User: The target is an IclR-ED domain-containing protein.

Target sequence: MLAGELPVQSYSGAVGGRIPMGVGQASQVLLAWLGRSERNDILAHNAATLRLDYGLEVERITASLPSVKRLGYASGLVDKRLPGYTGLAVPILDACGQPLGALSCALARPRMTDARRQALAQAMKEQAQRLVVALEQ

Starting binder sequence: MSEEREFSLLVEKNGVKVGISFPGNLEKWLKLSEKLNEEVFENIFKIAGVEVEEVKEPIKEFVEEYKKELEEELK

Co-folded model of the target and the binder:
């Protein structure tokens, strides 16, 4: 992530940001759980920016979404902003199955063993569940 | 919906990046961010193989500062 695009200086190593939907693994999780019409509208709106600024093709993003939804999380995305990294993302879903947000994690590729990936996916799903429960209270 | 942008908070420690993101709606972001705390991030960092020596600065303060900047950009 390019820290220089953030308006707030990192305070405990934190970095915030805004990007077009479709960039990065978290947004592909969000797109996978949105309704088809809404998802397609977003990607059509962003298509030029995704291609020109991020080197991403809407067709490839769209083709990946059924597998993400079937698996329950996204993993293995190569992000040009993070060379040498790999990661995963899980959805934060309300009671109706609509995406409120996503949790993501990225680390250098050699550190992401199969066992760690599975443990992260499970832990991140549990944290997402806790957030939803807390919102309902 | 005009959720063409993804909004995110990303915490990086020892080469591991952990983030929370949402489709661009300030009200939804504010609700979700109010439930964030250091434990959410610490649990994920720990599984990622990062030894987290106590997170001393509260995520809540960072969220509040970021909220102000985000509100300026979304008006």

Advisor: All structures and binding effects here, however plausible, are predictions rather than measurements.

User: What does p.Val18Asn do to the binder?

Advisor: Predicted binding is far weaker. On the binder's second strand, both valine and asparagine only graze target Ser104 and Cys105, so direct contacts don't explain the drop. Valine favors strands, and polar asparagine may unsettle this one, which pairs with the target's backbone. The starting binder remains the parent sequence.

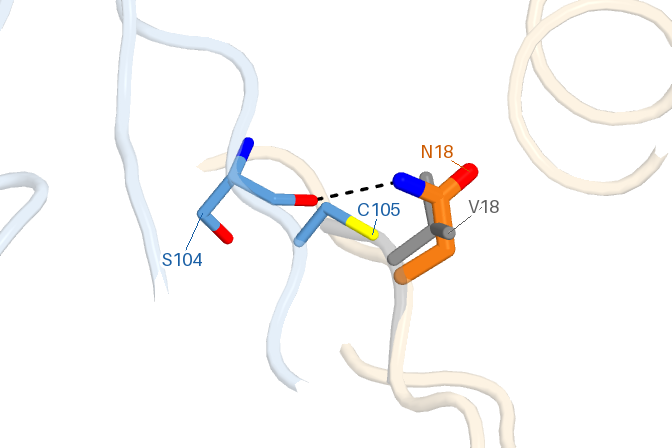
Binder p.Val18Asn beside target Ser104 and Cys105, with the old side chain gray, the new one orange and target residues blue. These views use one predicted model apiece and draw its polar contacts as dashes; the description keeps to bonds found in a majority of the models.

User: And p.Arg5Met?

Advisor: It is predicted to be tolerated, without a gain. Binder Arg5, on the first strand, sits near the like-charged target Arg18. Methionine removes that charge and lies against target Arg18, Ile19 and Pro20, apparently to little effect. The substitution is not kept.

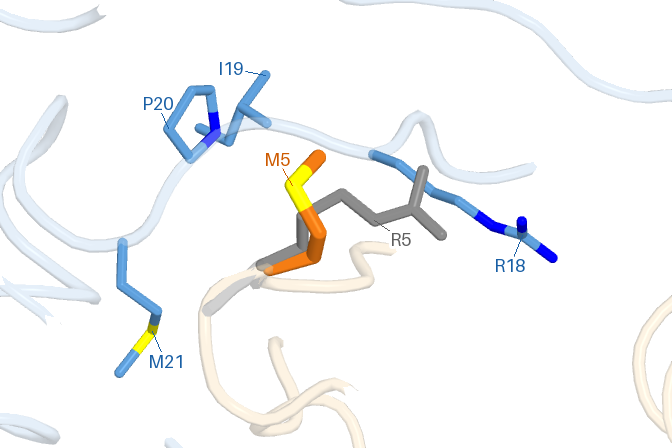
Binder p.Arg5Met with target Arg18, Ile19, Pro20 and Met21.

User: How does p.Lys35Ser fare?

Advisor: It ranks better and becomes the parent sequence. Lysine, on the binder's second helix, rests against target Ala134 and Leu135. Serine touches target Leu131 and Leu135 and hydrogen-bonds to the Leu131 backbone. Binder Val40 also reaches target Leu103, and binder Asn43 hydrogen-bonds to target Gln127, suggesting that the smaller residue lets the helix settle more snugly.

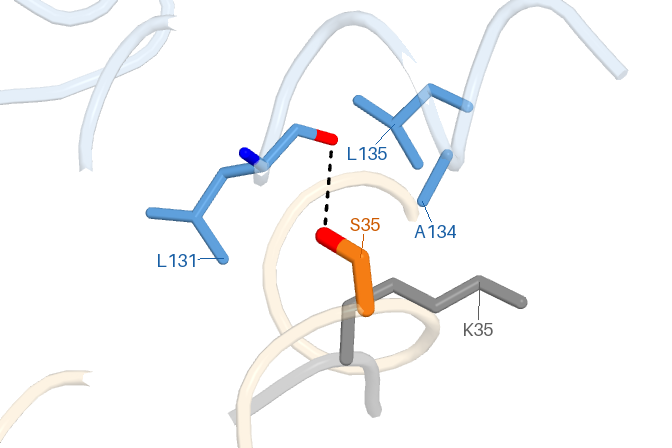
Binder p.Lys35Ser with target Leu131, Ala134 and Leu135.

User: What about p.Ser8Phe + p.Leu10Phe?

Advisor: Computed binding holds steady, and the parent sequence stays. On the binder's first strand, Phe8 lies along target Gly16 to Ile19, where serine makes little contact, and position 10 trades target Leu2 for Val15. Both phenylalanines form backbone hydrogen bonds with the target, but those need no aromatic ring.

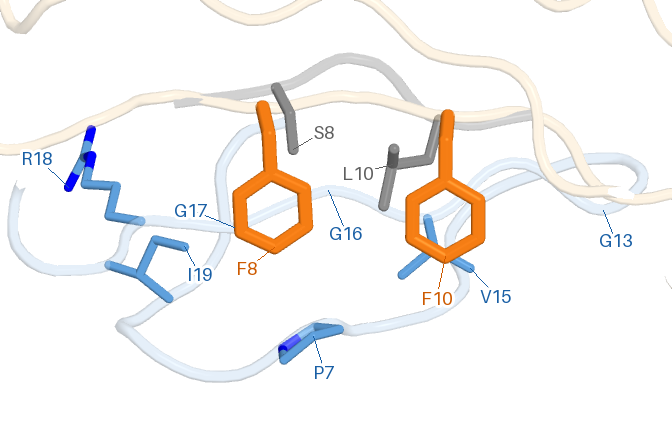
Binder p.Ser8Phe + p.Leu10Phe with target residues including Val15 through Ile19.

User: What happens with p.Lys17Tyr + p.Val18Glu?

Advisor: The pair is predicted to be severely damaging and is dropped. Binder Tyr17 preserves lysine's contacts with target Leu82 and Tyr85 and its backbone bond to target Ala106. Binder Glu18, like valine, hardly meets the target. Given the asparagine result, a polar residue at 18 is the likelier cause, though this design doesn't separate the substitutions.

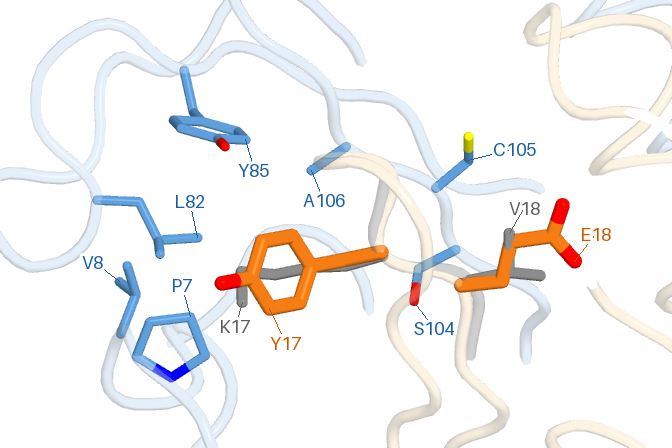
Binder p.Lys17Tyr + p.Val18Glu with target Leu82, Tyr85 and Ser104 through Ala106.

User: And p.Tyr66Trp + p.Glu73Gln?

Advisor: This design ranks about the same and is not kept. On the binder's third helix, position 66 loses its contact with target Val15. Position 73 gives up a salt bridge to target Arg18 and only brushes target Leu6. Neither lost interaction seems essential.

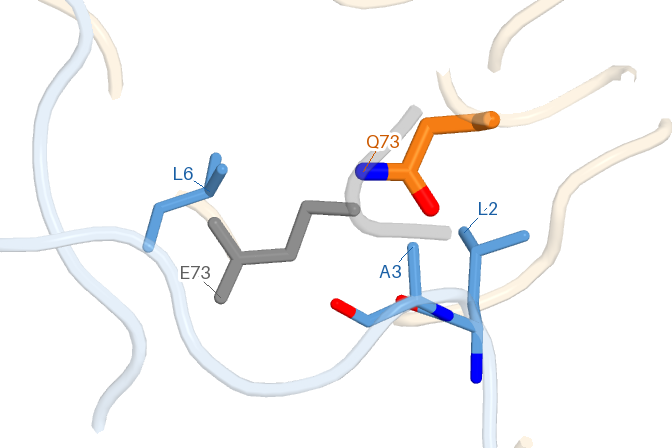
Binder p.Glu73Gln, with the old binder laid onto the new pose, near target Leu2, Ala3 and Leu6.

User: How about p.Lys17Phe + p.Ser35Lys?

Advisor: Computed binding goes down, so the parent sequence stands. Binder Phe17 keeps lysine's contacts, but restoring Lys35 removes the hydrogen bond to target Leu131. Binder Val40 and Asn43 also let go of target Leu103 and Gln127, respectively. Undoing serine's gains could explain the decline, although Phe17 may contribute.

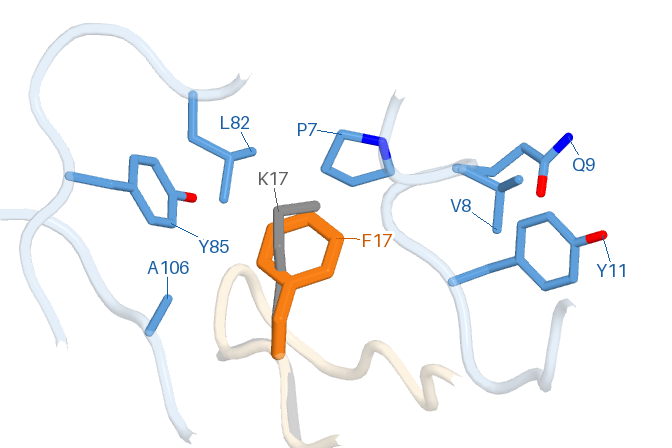
Binder p.Lys17Phe with target residues including Leu82, Tyr85 and Ala106.

User: What does p.Asn37Ile + p.Ile47Ala do?

Advisor: Predicted binding is stronger, and both substitutions join the parent sequence. They sit on the binder's second helix, where neither residue at 37 keeps contact with the target. Binder Ile47 touches target Ala119 and Leu120, with its backbone bonded to target Arg116, while alanine retains only Leu120. Both new residues suit a helix better than those they replace, which may help, but neither can be credited alone.

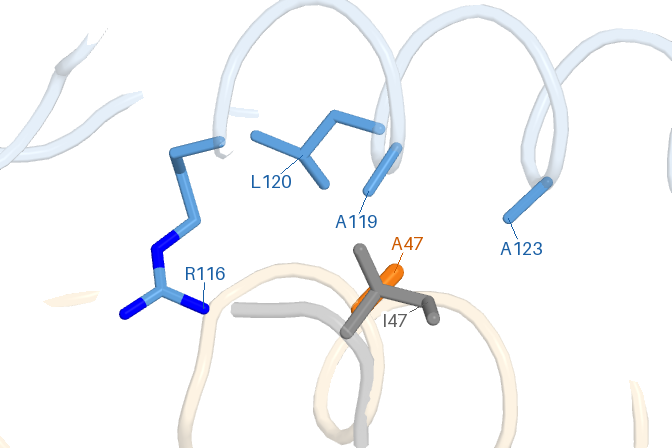
Binder p.Ile47Ala with target Arg116, Ala119, Leu120 and Ala123.

User: And p.Glu3Lys + p.Lys13Arg?

Advisor: The design ranks worse and is set aside. In the binder's opening loop, Lys3 leans on target Ile42, which glutamate only skims. On the first strand, Arg13 exchanges contact with target Tyr11 for a hydrogen bond to the backbone of target Ser12. Binder Phe62 and Glu73 lose packing against target Ala14 and Arg18, but other contacts form, leaving the cause unclear.

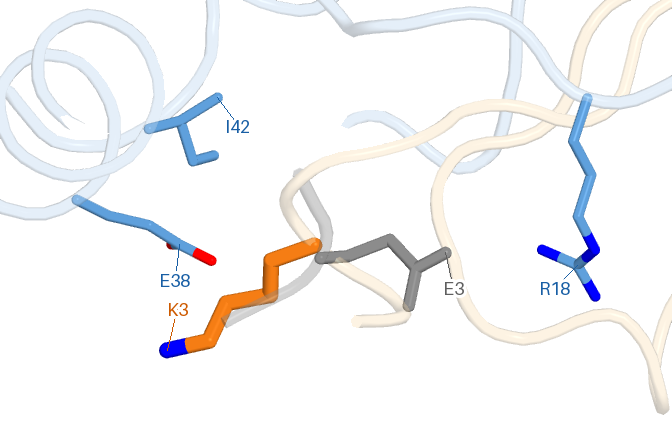
Binder p.Glu3Lys with target Arg18, Glu38 and Ile42.

User: What about p.Lys13Glu?

Advisor: Predicted binding is essentially unchanged. Glutamate reverses the charge and loses lysine's contact with target Tyr11, which therefore seems dispensable. The parent sequence keeps lysine.

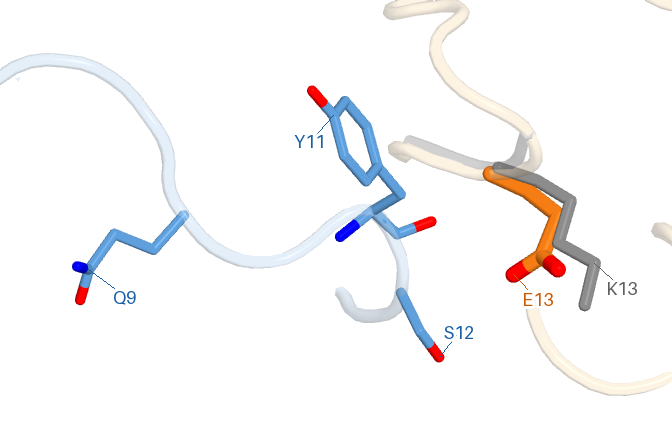
Binder p.Lys13Glu with target Gln9, Tyr11 and Ser12.

User: How does p.Leu10Ser fare?

Advisor: It ranks level with the parent sequence and is not adopted. Binder Leu10 pairs its backbone with target Val15, whereas serine only grazes target Gly13 through Val15. Together with the phenylalanine design, this suggests a permissive position.

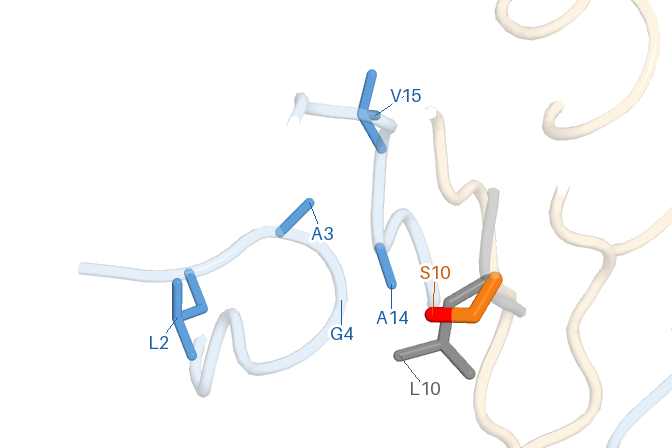
Binder p.Leu10Ser with target residues including Ala14 and Val15.

User: What happens with p.Lys13Arg + p.Trp29Lys?

Advisor: The pair is predicted to be tolerated, with no change to the parent sequence. Binder Arg13 leaves target Tyr11 to hydrogen-bond with the backbone of target Ser12 and Gly13. Trp29, on the binder's first helix, covers hydrophobic target Ile92, Leu100 and Leu135, while lysine makes no lasting contact. Either that packing matters little or gains elsewhere offset its loss.

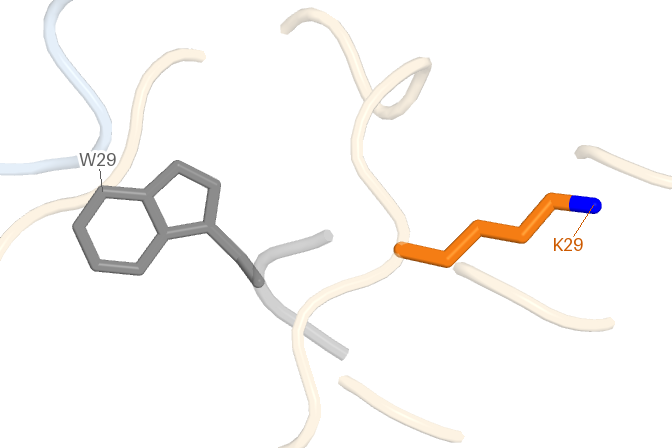
Binder p.Trp29Lys, with the old binder laid onto the new pose and no target residue close enough to draw.

User: And p.Glu61Lys + p.Glu65Arg?

Advisor: Computed binding hardly moves, and neither is kept. On the binder's third helix, position 61 loses a faint contact with target Ser12. Arg65 hydrogen-bonds to the backbone of target Ala14, which glutamate merely brushes. Charge here seems to matter little.

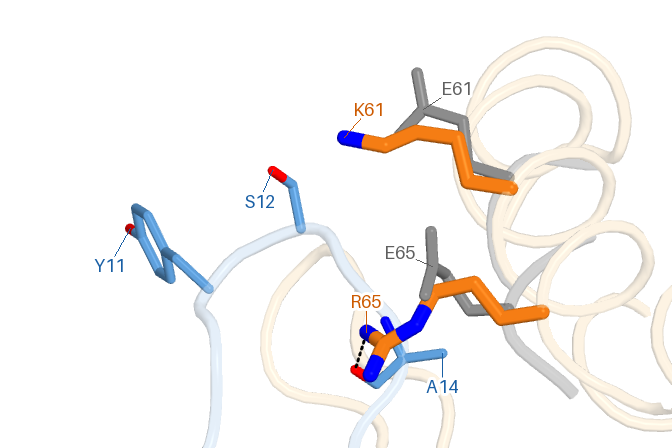
Binder p.Glu61Lys + p.Glu65Arg with target Tyr11, Ser12 and Ala14.

User: What about p.Glu61Lys alone?

Advisor: It also ranks about the same and is left out. The light touch on target Ser12 again disappears. Comparing the two designs suggests that binder Arg65 and its hydrogen bond add little.

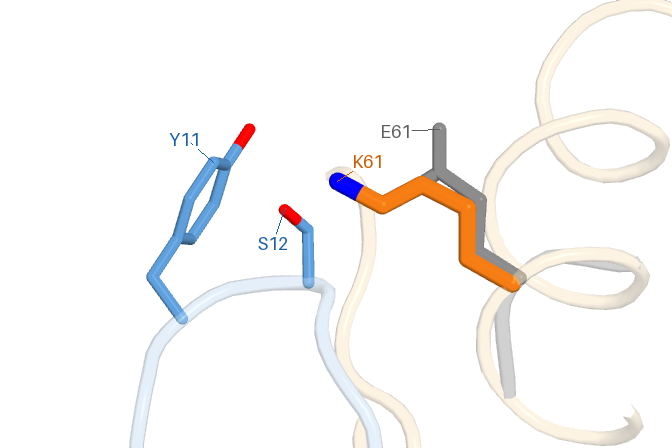
Binder p.Glu61Lys with target Tyr11 and Ser12.

User: What does p.Leu9Ala do?

Advisor: It is predicted to be advantageous and enters the parent sequence. On the binder's first strand, leucine and alanine both only skim target Val15 and Gly16, so local contacts don't explain the gain. Binder Trp29 newly reaches target Leu131, perhaps reflecting a small shift in how the binder sits.

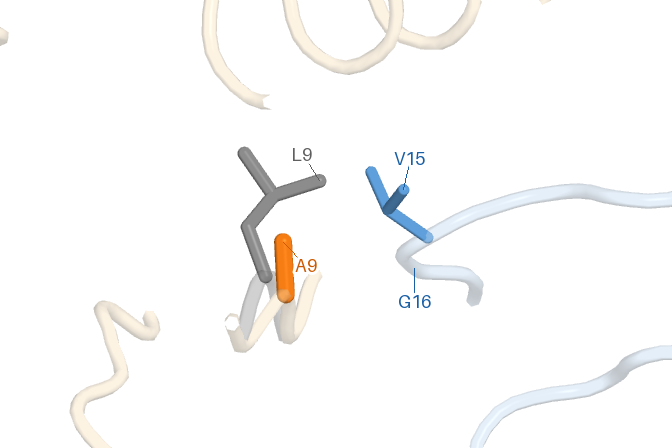
Binder p.Leu9Ala with target Val15 and Gly16.

User: And p.Trp29Phe?

Advisor: Predicted binding stays much the same, so tryptophan remains. It touches target Ile92, Leu131 and Leu135, while phenylalanine meets target Leu100 and Leu135. Either ring appears to suit this hydrophobic patch.

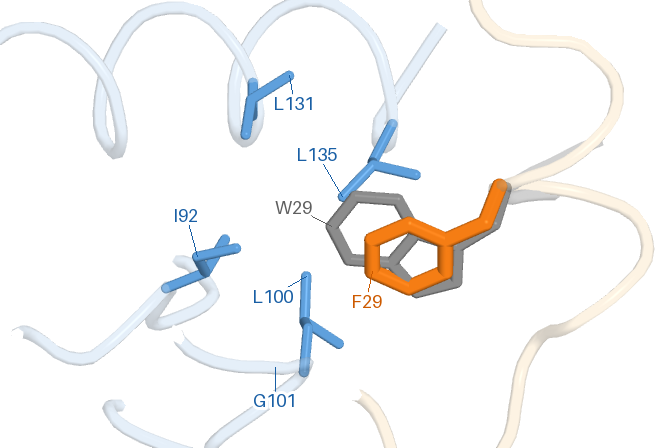
Binder p.Trp29Phe with target Ile92, Leu100, Leu131 and Leu135.

User: Which design is best overall?

Advisor: The one carrying p.Leu9Ala + p.Lys35Ser + p.Asn37Ile + p.Ile47Ala. It ranks far better than the start, and its interface is predicted with confidence.

Its sequence: MSEEREFSALVEKNGVKVGISFPGNLEKWLKLSESLIEEVFENIFKAAGVEVEEVKEPIKEFVEEYKKELEEELK

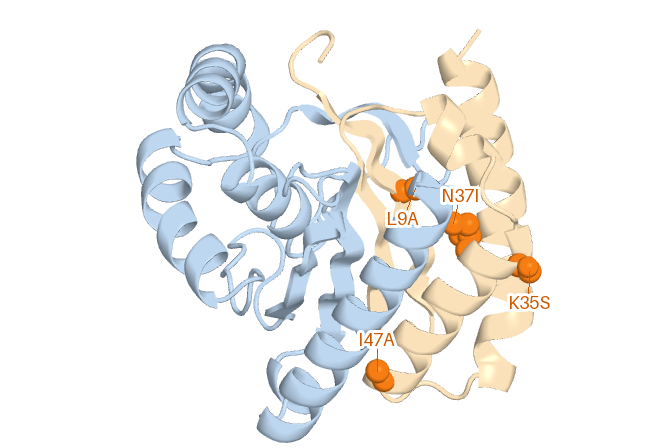
The whole final complex, with the target pale blue, the binder pale orange and side chains that differ from the start as orange spheres.

User: What does this target want from a binder?

Advisor: The predictions favor backbone pairing along two stretches of the target. Binder residues 4, 6, 8 and 10 pair with target Met21, Ile19, Gly17 and Val15, and binder residues 17, 19 and 21 with target Ala106, Ser104 and Ala102. Alongside, nonpolar binder Ile20, Leu36, Val40 and Ile44 cover the surface formed by target Leu103, Met124 and Leu131, while binder Glu39 and Asn43 make polar contacts with target Arg130 and Gln127. These side chains are not varied, so their value is inferred from the model.

Among the binder positions varied, the predictions favor valine at 18, the smaller serine at 35 and alanine at 9, and Ile37 together with Ala47. Positions 5, 10, 13, 29 and 61 accept different side chains, and extra contacts alone do not assure stronger predicted binding. The predictions argue against lysine at 35, against combining Lys3 with Arg13, and most of all against a polar replacement for Val18, even though it scarcely meets the target.